Client: Which surface of the target does this minibinder cover? The target is an RNA polymerase sigma-70 factor from Prolixibacteraceae.

Target sequence: MSCSKSYLVNWKYEQYSTYLFLFQKVTDTELFKKLTSGNKKAFDQLFLRYYKNMCRFSLTFVHDTNDSEEVVQKFFVRLWENRKKLEDPEDIKAFLFKSVYYESMKLIRQKNTRKKYLSEYLANFKLTQEEPEDYSTITPYLNKAIQKLPERCRQIFILNKLEGLTQKEIAEYLGISIKTVENQVAIAISKLREEVKPFLHLIPATLLFIIL

Starting binder: SLRDDIDELRRLARRAFSDSGGGPPNERSVDRSVAKTLRLVGSPDVFAEIVRILAGKSPDEVVSFLLLVDIFRPD

Co-folded model of the target and the binder:
Amino acid sequence: MSCSKSYLVNWKYEQYSTYLFLFQKVTDTELFKKLTSGNKKAFDQLFLRYYKNMCRFSLTFVHDTNDSEEVVQKFFVRLWENRKKLEDPEDIKAFLFKSVYYESMKLIRQKNTRKKYLSEYLANFKLTQEEPEDYSTITPYLNKAIQKLPERCRQIFILNKLEGLTQKEIAEYLGISIKTVENQVAIAISKLREEVKPFLHLIPATLLFIIL
Amino acid sequence: SLRDDIDELRRLARRAFSDSGGGPPNERSVDRSVAKTLRLVGSPDVFAEIVRILAGKSPDEVVSFLLLVDIFRPD
């Protein structure tokens, strides 16, 4: 009884050690050739081997844990999808990290394009879209009041009240403190109240009651 | 119904923000404006009347009203 239990335990440890030895000998080159031939187990092994370190590398560029994971996940999805078209790289590790670098820069560029769009929107902002302007309404007077704001106040007011950005998001976008954003919103609101107050009679009484 | 009036104000705000700034509206701005208007009014009957009045206004007038709410009733 005790001999047979001891033998079974030793057999299991010997088989486990043999498995680990064989697994440790599988090279990146072997895994990559197998994945390009459609072997999903080889793809999974390559993914598990490099995922964490590739995310850490990407994080040094994108500075956001979720973005770094997205970059690496998207790379591996495309690697699998395009596996039949790939030429074998001379250095698999270098190929993986170079690819993550390019994907990280692509993500950064996409975010910078969005910032450029918002900057152009703010530069060309008009409240009134119709011509001729209807001076029987408050709209043209409010638009003029907004255009009279100092540029920083105007940008922050538009981002906060029209685009719905939080003060924290505006601070990050403009590279200024949250306290500065808060102060600029307060200044903008104060100036706009003074400029539009003479024209409140142009608003229907029911709507004016809500405002005041 | 109150739900119908909320959905109508959302539609008016979405159109107004889309038309006035030249760029696509942020859905957070639309939802924030609708929720704030509902909170300030506090009465379904008064809310319905406001929605009726705004439905008769141009997109420019609708966005002007929503901005005036933020100017005079900031939060």

Consultant: It covers a largely helical, hydrophobic surface that includes target Leu142, Phe157, Leu207 and Ile211, plus a more polar edge around Lys161. The binder's fourth helix supplies much of the contact. All structures and outcomes here come from computing and comparing interfaces, not from measurement.

Client: For the first trial, consider binder leucine 68 to glycine and arginine 73 to histidine. Worth it?

Consultant: Probably not; binding is predicted to fall sharply. Leu68, on the fourth helix, nestles against target Ile138, Leu142, Ile203 and Ile211. Glycine gives that up, His73 loses a hydrogen bond to the backbone of target Ile210, and the binder sits differently. Either change could be responsible.

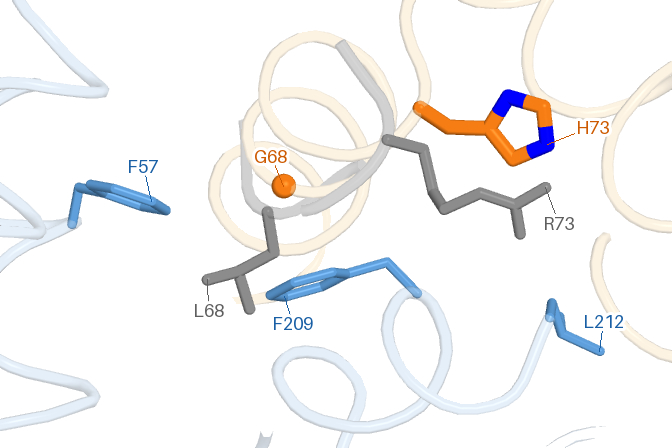
Leucine 68 to glycine and arginine 73 to histidine, with the old binder overlaid on the new pose, old side chains gray, new ones orange, and target Phe57, Phe209 and Leu212 blue. Dashes in these pictures mark polar contacts in a single prediction; the description keeps to bonds found in a majority of the models.

Client: How does glycine 21 to tyrosine with serine 64 to methionine stack up against the start?

Consultant: Behind it in predicted binding. Tyr21, on the first helix, gains packing against target Phe125, Leu127 and Leu162. However, Met64 cannot keep serine's hydrogen bond to target Thr139, and nearby binder Asp60 and Glu61 lose contacts too, which may outweigh the gain.

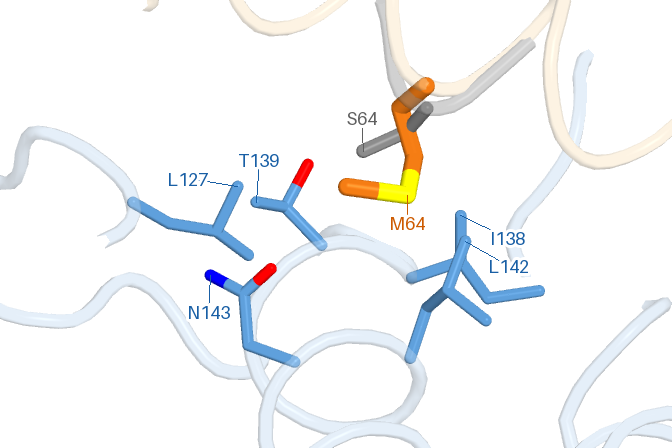
Serine 64 to methionine, beside target Thr139, Leu142 and Asn143.

Client: How does valine 63 to threonine, again with serine 64 to methionine, change affinity?

Consultant: It is predicted to lower it greatly. Position 63 loses a faint contact with target Leu162, the hydrogen bonds to target Thr139 vanish again, and the binder shifts. Methionine is the shared suspect, though it is never tested alone.

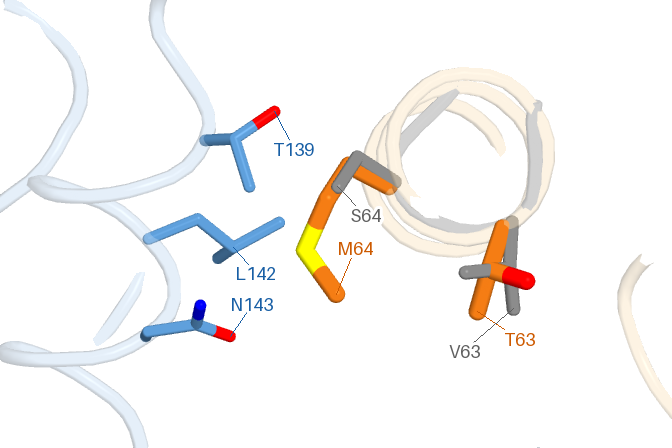
Valine 63 to threonine and serine 64 to methionine near target Thr139, Leu142 and Asn143, with the old binder overlaid on the new pose.

Client: With serine 20 to glutamate and leucine 68 to lysine, should the design keep, gain or lose binding?

Consultant: A large loss is expected. The variant has no reliable placement, so its contacts cannot be read. Forcing a charge into Leu68's hydrophobic site is a plausible cause.

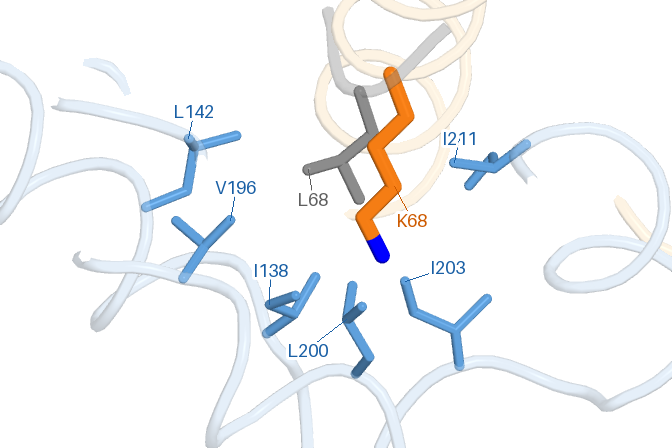
Leucine 68 to lysine, overlaid on the earlier pose, among target Ile138, Leu142, Ile203 and Ile211.

Client: How would asparagine 26 to histidine and leucine 67 to glutamine change engagement with the target?

Consultant: They weaken predicted engagement. Loop residue 26 goes from resting on target Glu163 to grazing it. Gln67 still meets target Leu142 and Leu162, but a polar amide probably suits those greasy neighbours less well.

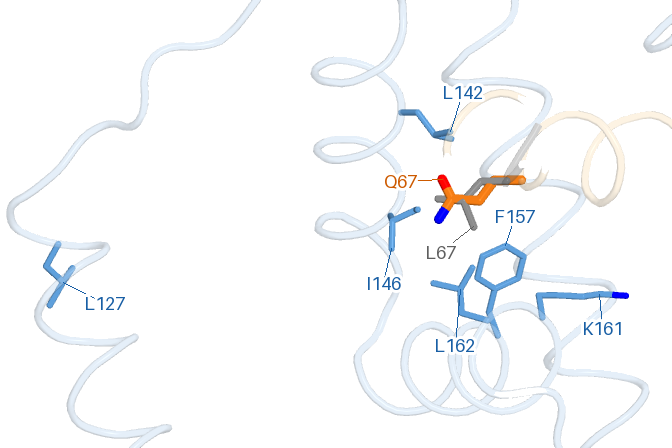
Leucine 67 to glutamine, near target Leu142, Phe157 and Leu162.

Client: Is valine 69 to tryptophan with isoleucine 71 to glutamine worth making?

Consultant: Probably not; predicted binding drops steeply. Ile71 lies against target Phe157, Leu192 and Arg193, while Val69 only brushes target Ile211. No dependable pose emerges afterwards, so added polarity and added bulk both remain possible explanations.

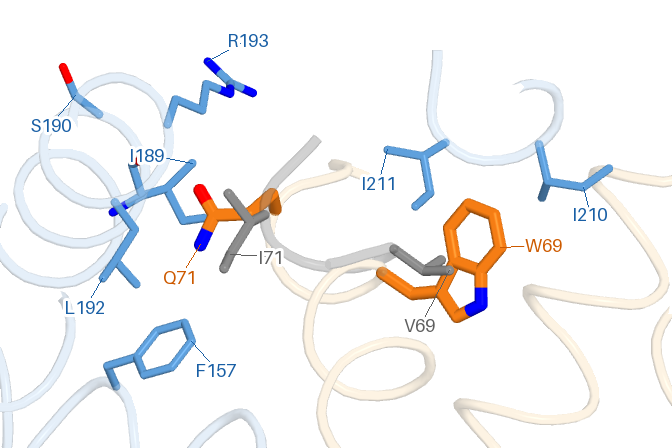
Valine 69 to tryptophan and isoleucine 71 to glutamine, overlaid on the earlier pose, near target Phe157, Leu192, Arg193 and Ile211.

Client: Where does glycine 21 to glutamate with proline 24 to asparagine stand?

Consultant: Roughly level in computed binding. Neither position has much contact before or after, which probably explains the tolerance. The start remains the best design so far.

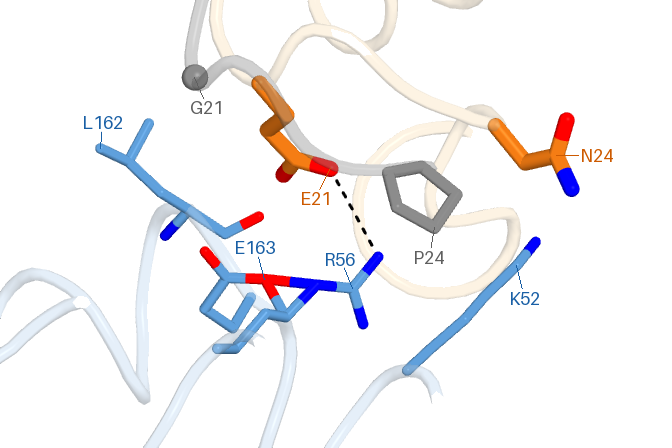
Glycine 21 to glutamate and proline 24 to asparagine, with target Lys52, Arg56, Leu162 and Glu163, and the old binder overlaid on the new pose.

Client: What do serine 20 to alanine and serine 29 to histidine do to affinity?

Consultant: They raise predicted affinity greatly. On the second helix, Ser29 hydrogen-bonds to the backbone of target Leu162; His29 bonds to that of Lys161 instead and lies against Lys161 and Gly164. Ala20's backbone bonds to target Arg56, and binder Asn26 gains a bond to the backbone of target Gly164. A better fit along this edge may explain the gain, though neither change can take sole credit. Both carry forward.

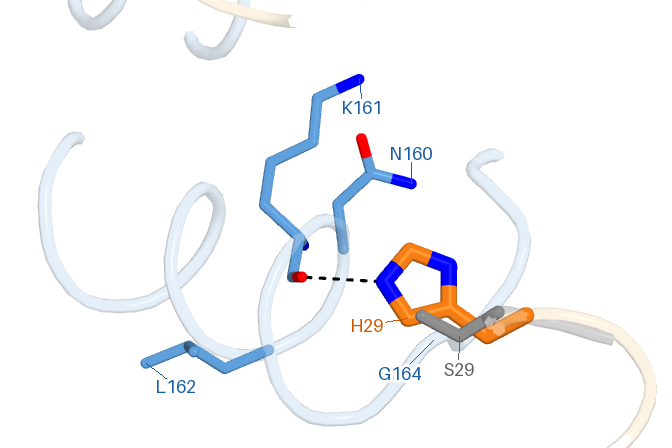
Serine 29 to histidine beside target Lys161, Leu162 and Gly164, with the old binder overlaid on the new pose.

Client: Does adding valine 41 to serine and isoleucine 50 to alanine keep, gain or lose binding?

Consultant: A gain is predicted. Ser41 keeps valine's contact with target Ile210, while Ala50, on the third helix, largely lets go of target Leu207 and Ile210. Binder Thr37 now meets Ile210, and binder Val46 meets target Phe209 and Ile210, so smaller side chains may let these helices settle differently. Both changes join the best design so far.

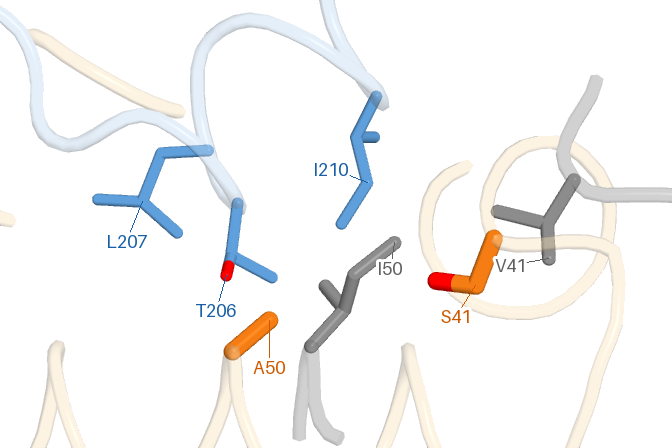
Valine 41 to serine and isoleucine 50 to alanine, near target Thr206, Leu207 and Ile210.

Client: How would alanine 20 to glutamine and isoleucine 71 to valine affect engagement?

Consultant: They leave modelled engagement about unchanged. Gln20 trades target Arg56 and Leu162 for Phe125. Val71 retains isoleucine's partners, suggesting that a slightly smaller hydrophobic side chain suffices.

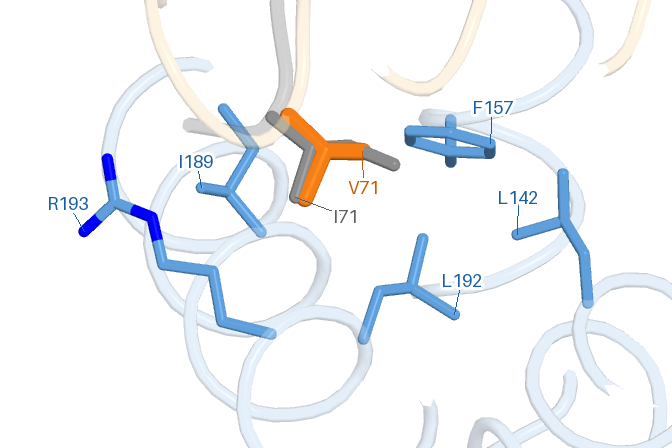
Isoleucine 71 to valine, among target Phe157, Leu192 and Arg193.

Client: What about histidine 29 to asparagine with glutamate 49 to arginine? Worth it?

Consultant: Not for binding; little change is expected. Asn29 hydrogen-bonds to the backbone of target Lys161 and Leu162 and still touches Gly164, apparently filling histidine's role. Position 49 rests on target Thr206 with either charge.

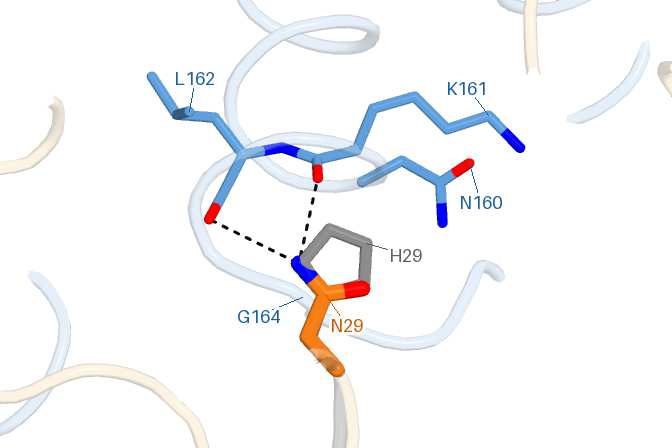
Histidine 29 to asparagine beside target Lys161, Leu162 and Gly164, with the old binder overlaid on the new pose.

Client: How does valine 46 to aspartate with aspartate 70 to glycine compare with the best design so far?

Consultant: About even in predicted binding. Position 46 loses its packing against target Phe209 and Ile210, and position 70 nearly loses target Lys161. Binder Ile53 picks up target Thr206, but the contacts do not clearly explain why so little is lost.

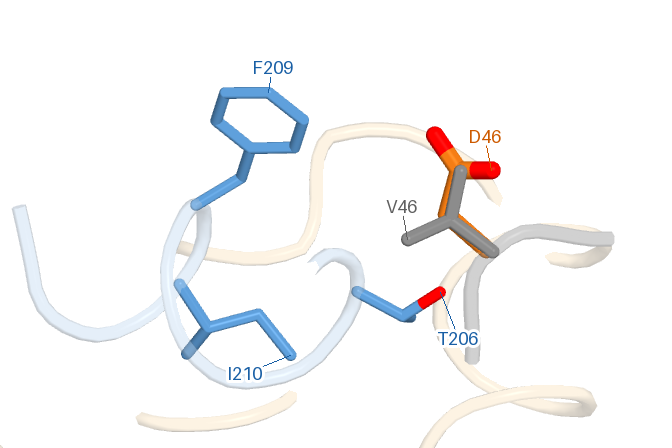
Valine 46 to aspartate, near target Thr206, Phe209 and Ile210.

Client: How do valine 46 to serine and serine 64 to glutamine alter affinity?

Consultant: They are predicted to lower it. Gln64 hydrogen-bonds to target Asn143 instead of Thr139, and binder Glu61 loses target Thr137. Ser46 gives up valine's packing, but so does aspartate in the previous trial without evident cost, which points toward position 64.

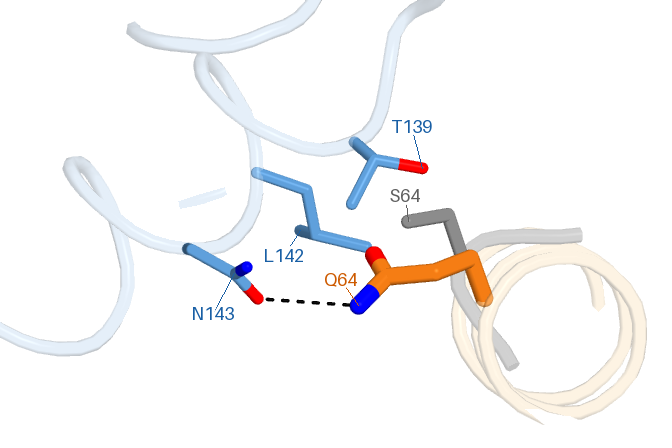
Serine 64 to glutamine, beside target Thr139, Leu142 and Asn143.

Client: Is binding kept, gained or lost with alanine 20 to valine and glycine 21 to glutamine?

Consultant: Kept, by prediction. Hydrogen bonds to target Arg56 and Asn53 disappear, but Val20 finds target Phe125 and Leu127, and Gln21 bonds to the backbone of target Leu162. The exchanges seem to balance.

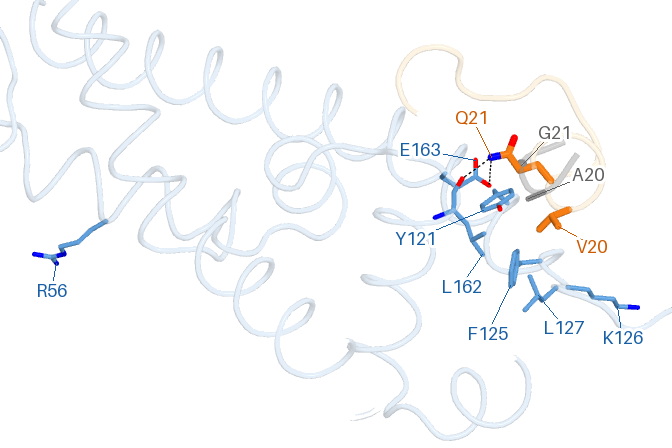
Alanine 20 to valine and glycine 21 to glutamine, near target Arg56, Phe125, Leu127 and Leu162.

Client: What would leucine 40 to isoleucine and phenylalanine 65 to aspartate do to engagement?

Consultant: They are expected to weaken it. Phe65 spans target Leu207, Ile210 and Ile211, whereas aspartate reaches only Leu207 and brings charge to a hydrophobic patch. Ile40's closer contact with Ile210 apparently cannot compensate.

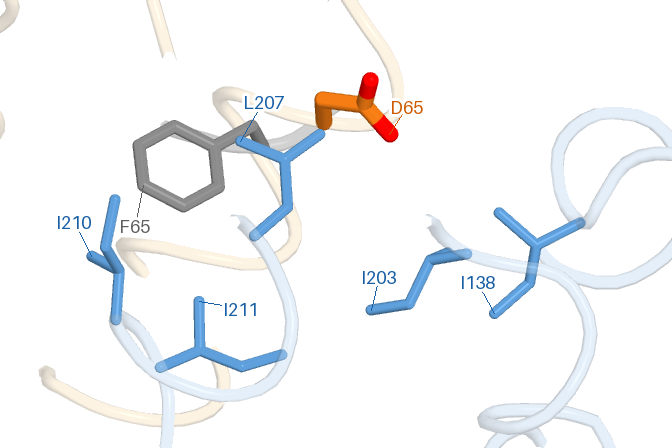
Phenylalanine 65 to aspartate, among target Leu207, Ile210 and Ile211.

Client: Is leucine 40 to valine with isoleucine 71 to glutamate worthwhile?

Consultant: Probably not; predicted binding falls. Position 40 stays marginal. Glu71 keeps its backbone hydrogen bond to target Arg193 but packs only against Leu192, losing Phe157. Charge probably suits this site poorly, even though binder Asp70 gains a salt bridge with target Lys161.

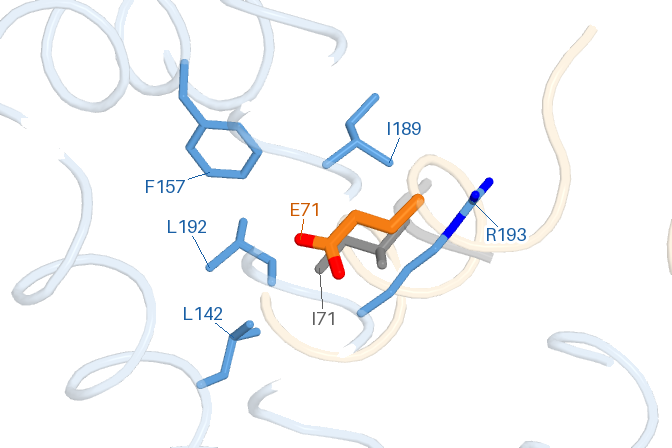
Isoleucine 71 to glutamate, among target Phe157, Leu192 and Arg193.

Client: Which design is best overall?

Consultant: The one combining serine 20 to alanine, serine 29 to histidine, valine 41 to serine and isoleucine 50 to alanine. Its interface is confidently modelled, and its predicted binding is far better than the start's.

Final binder: SLRDDIDELRRLARRAFSDAGGGPPNERHVDRSVAKTLRLSGSPDVFAEAVRILAGKSPDEVVSFLLLVDIFRPD

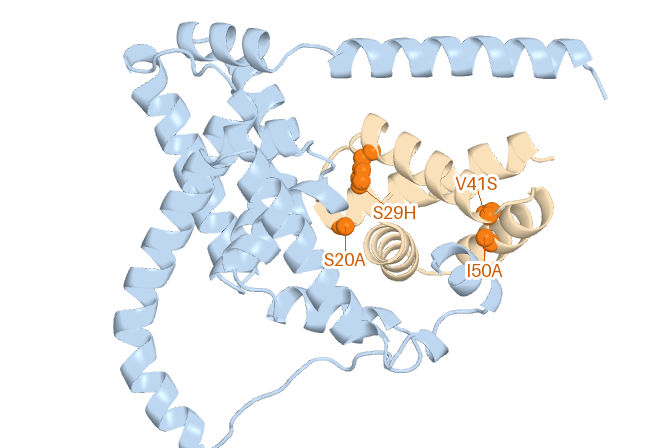
The whole final complex, with the target pale blue, the binder pale orange and side chains that differ from the start as orange spheres.

Client: So what does this target want from a binder?

Consultant: The predictions favor a hydrophobic face on the fourth helix: Phe65, Leu67, Leu68 and isoleucine or valine at 71, alongside Phe72, which is never varied. They favor small, hydrogen-bonding Ser64 opposite target Thr139, and histidine or asparagine at 29 to bond with the target backbone around Lys161. Small residues at binder positions 41 and 50 do well together, while 20 and 21 accept some variety.

Because the changes come in pairs, rules for single positions are inferences. Still, the predictions argue against longer side chains at 64, glycine at 68, and polar or charged residues at 65, 67, 68 or 71.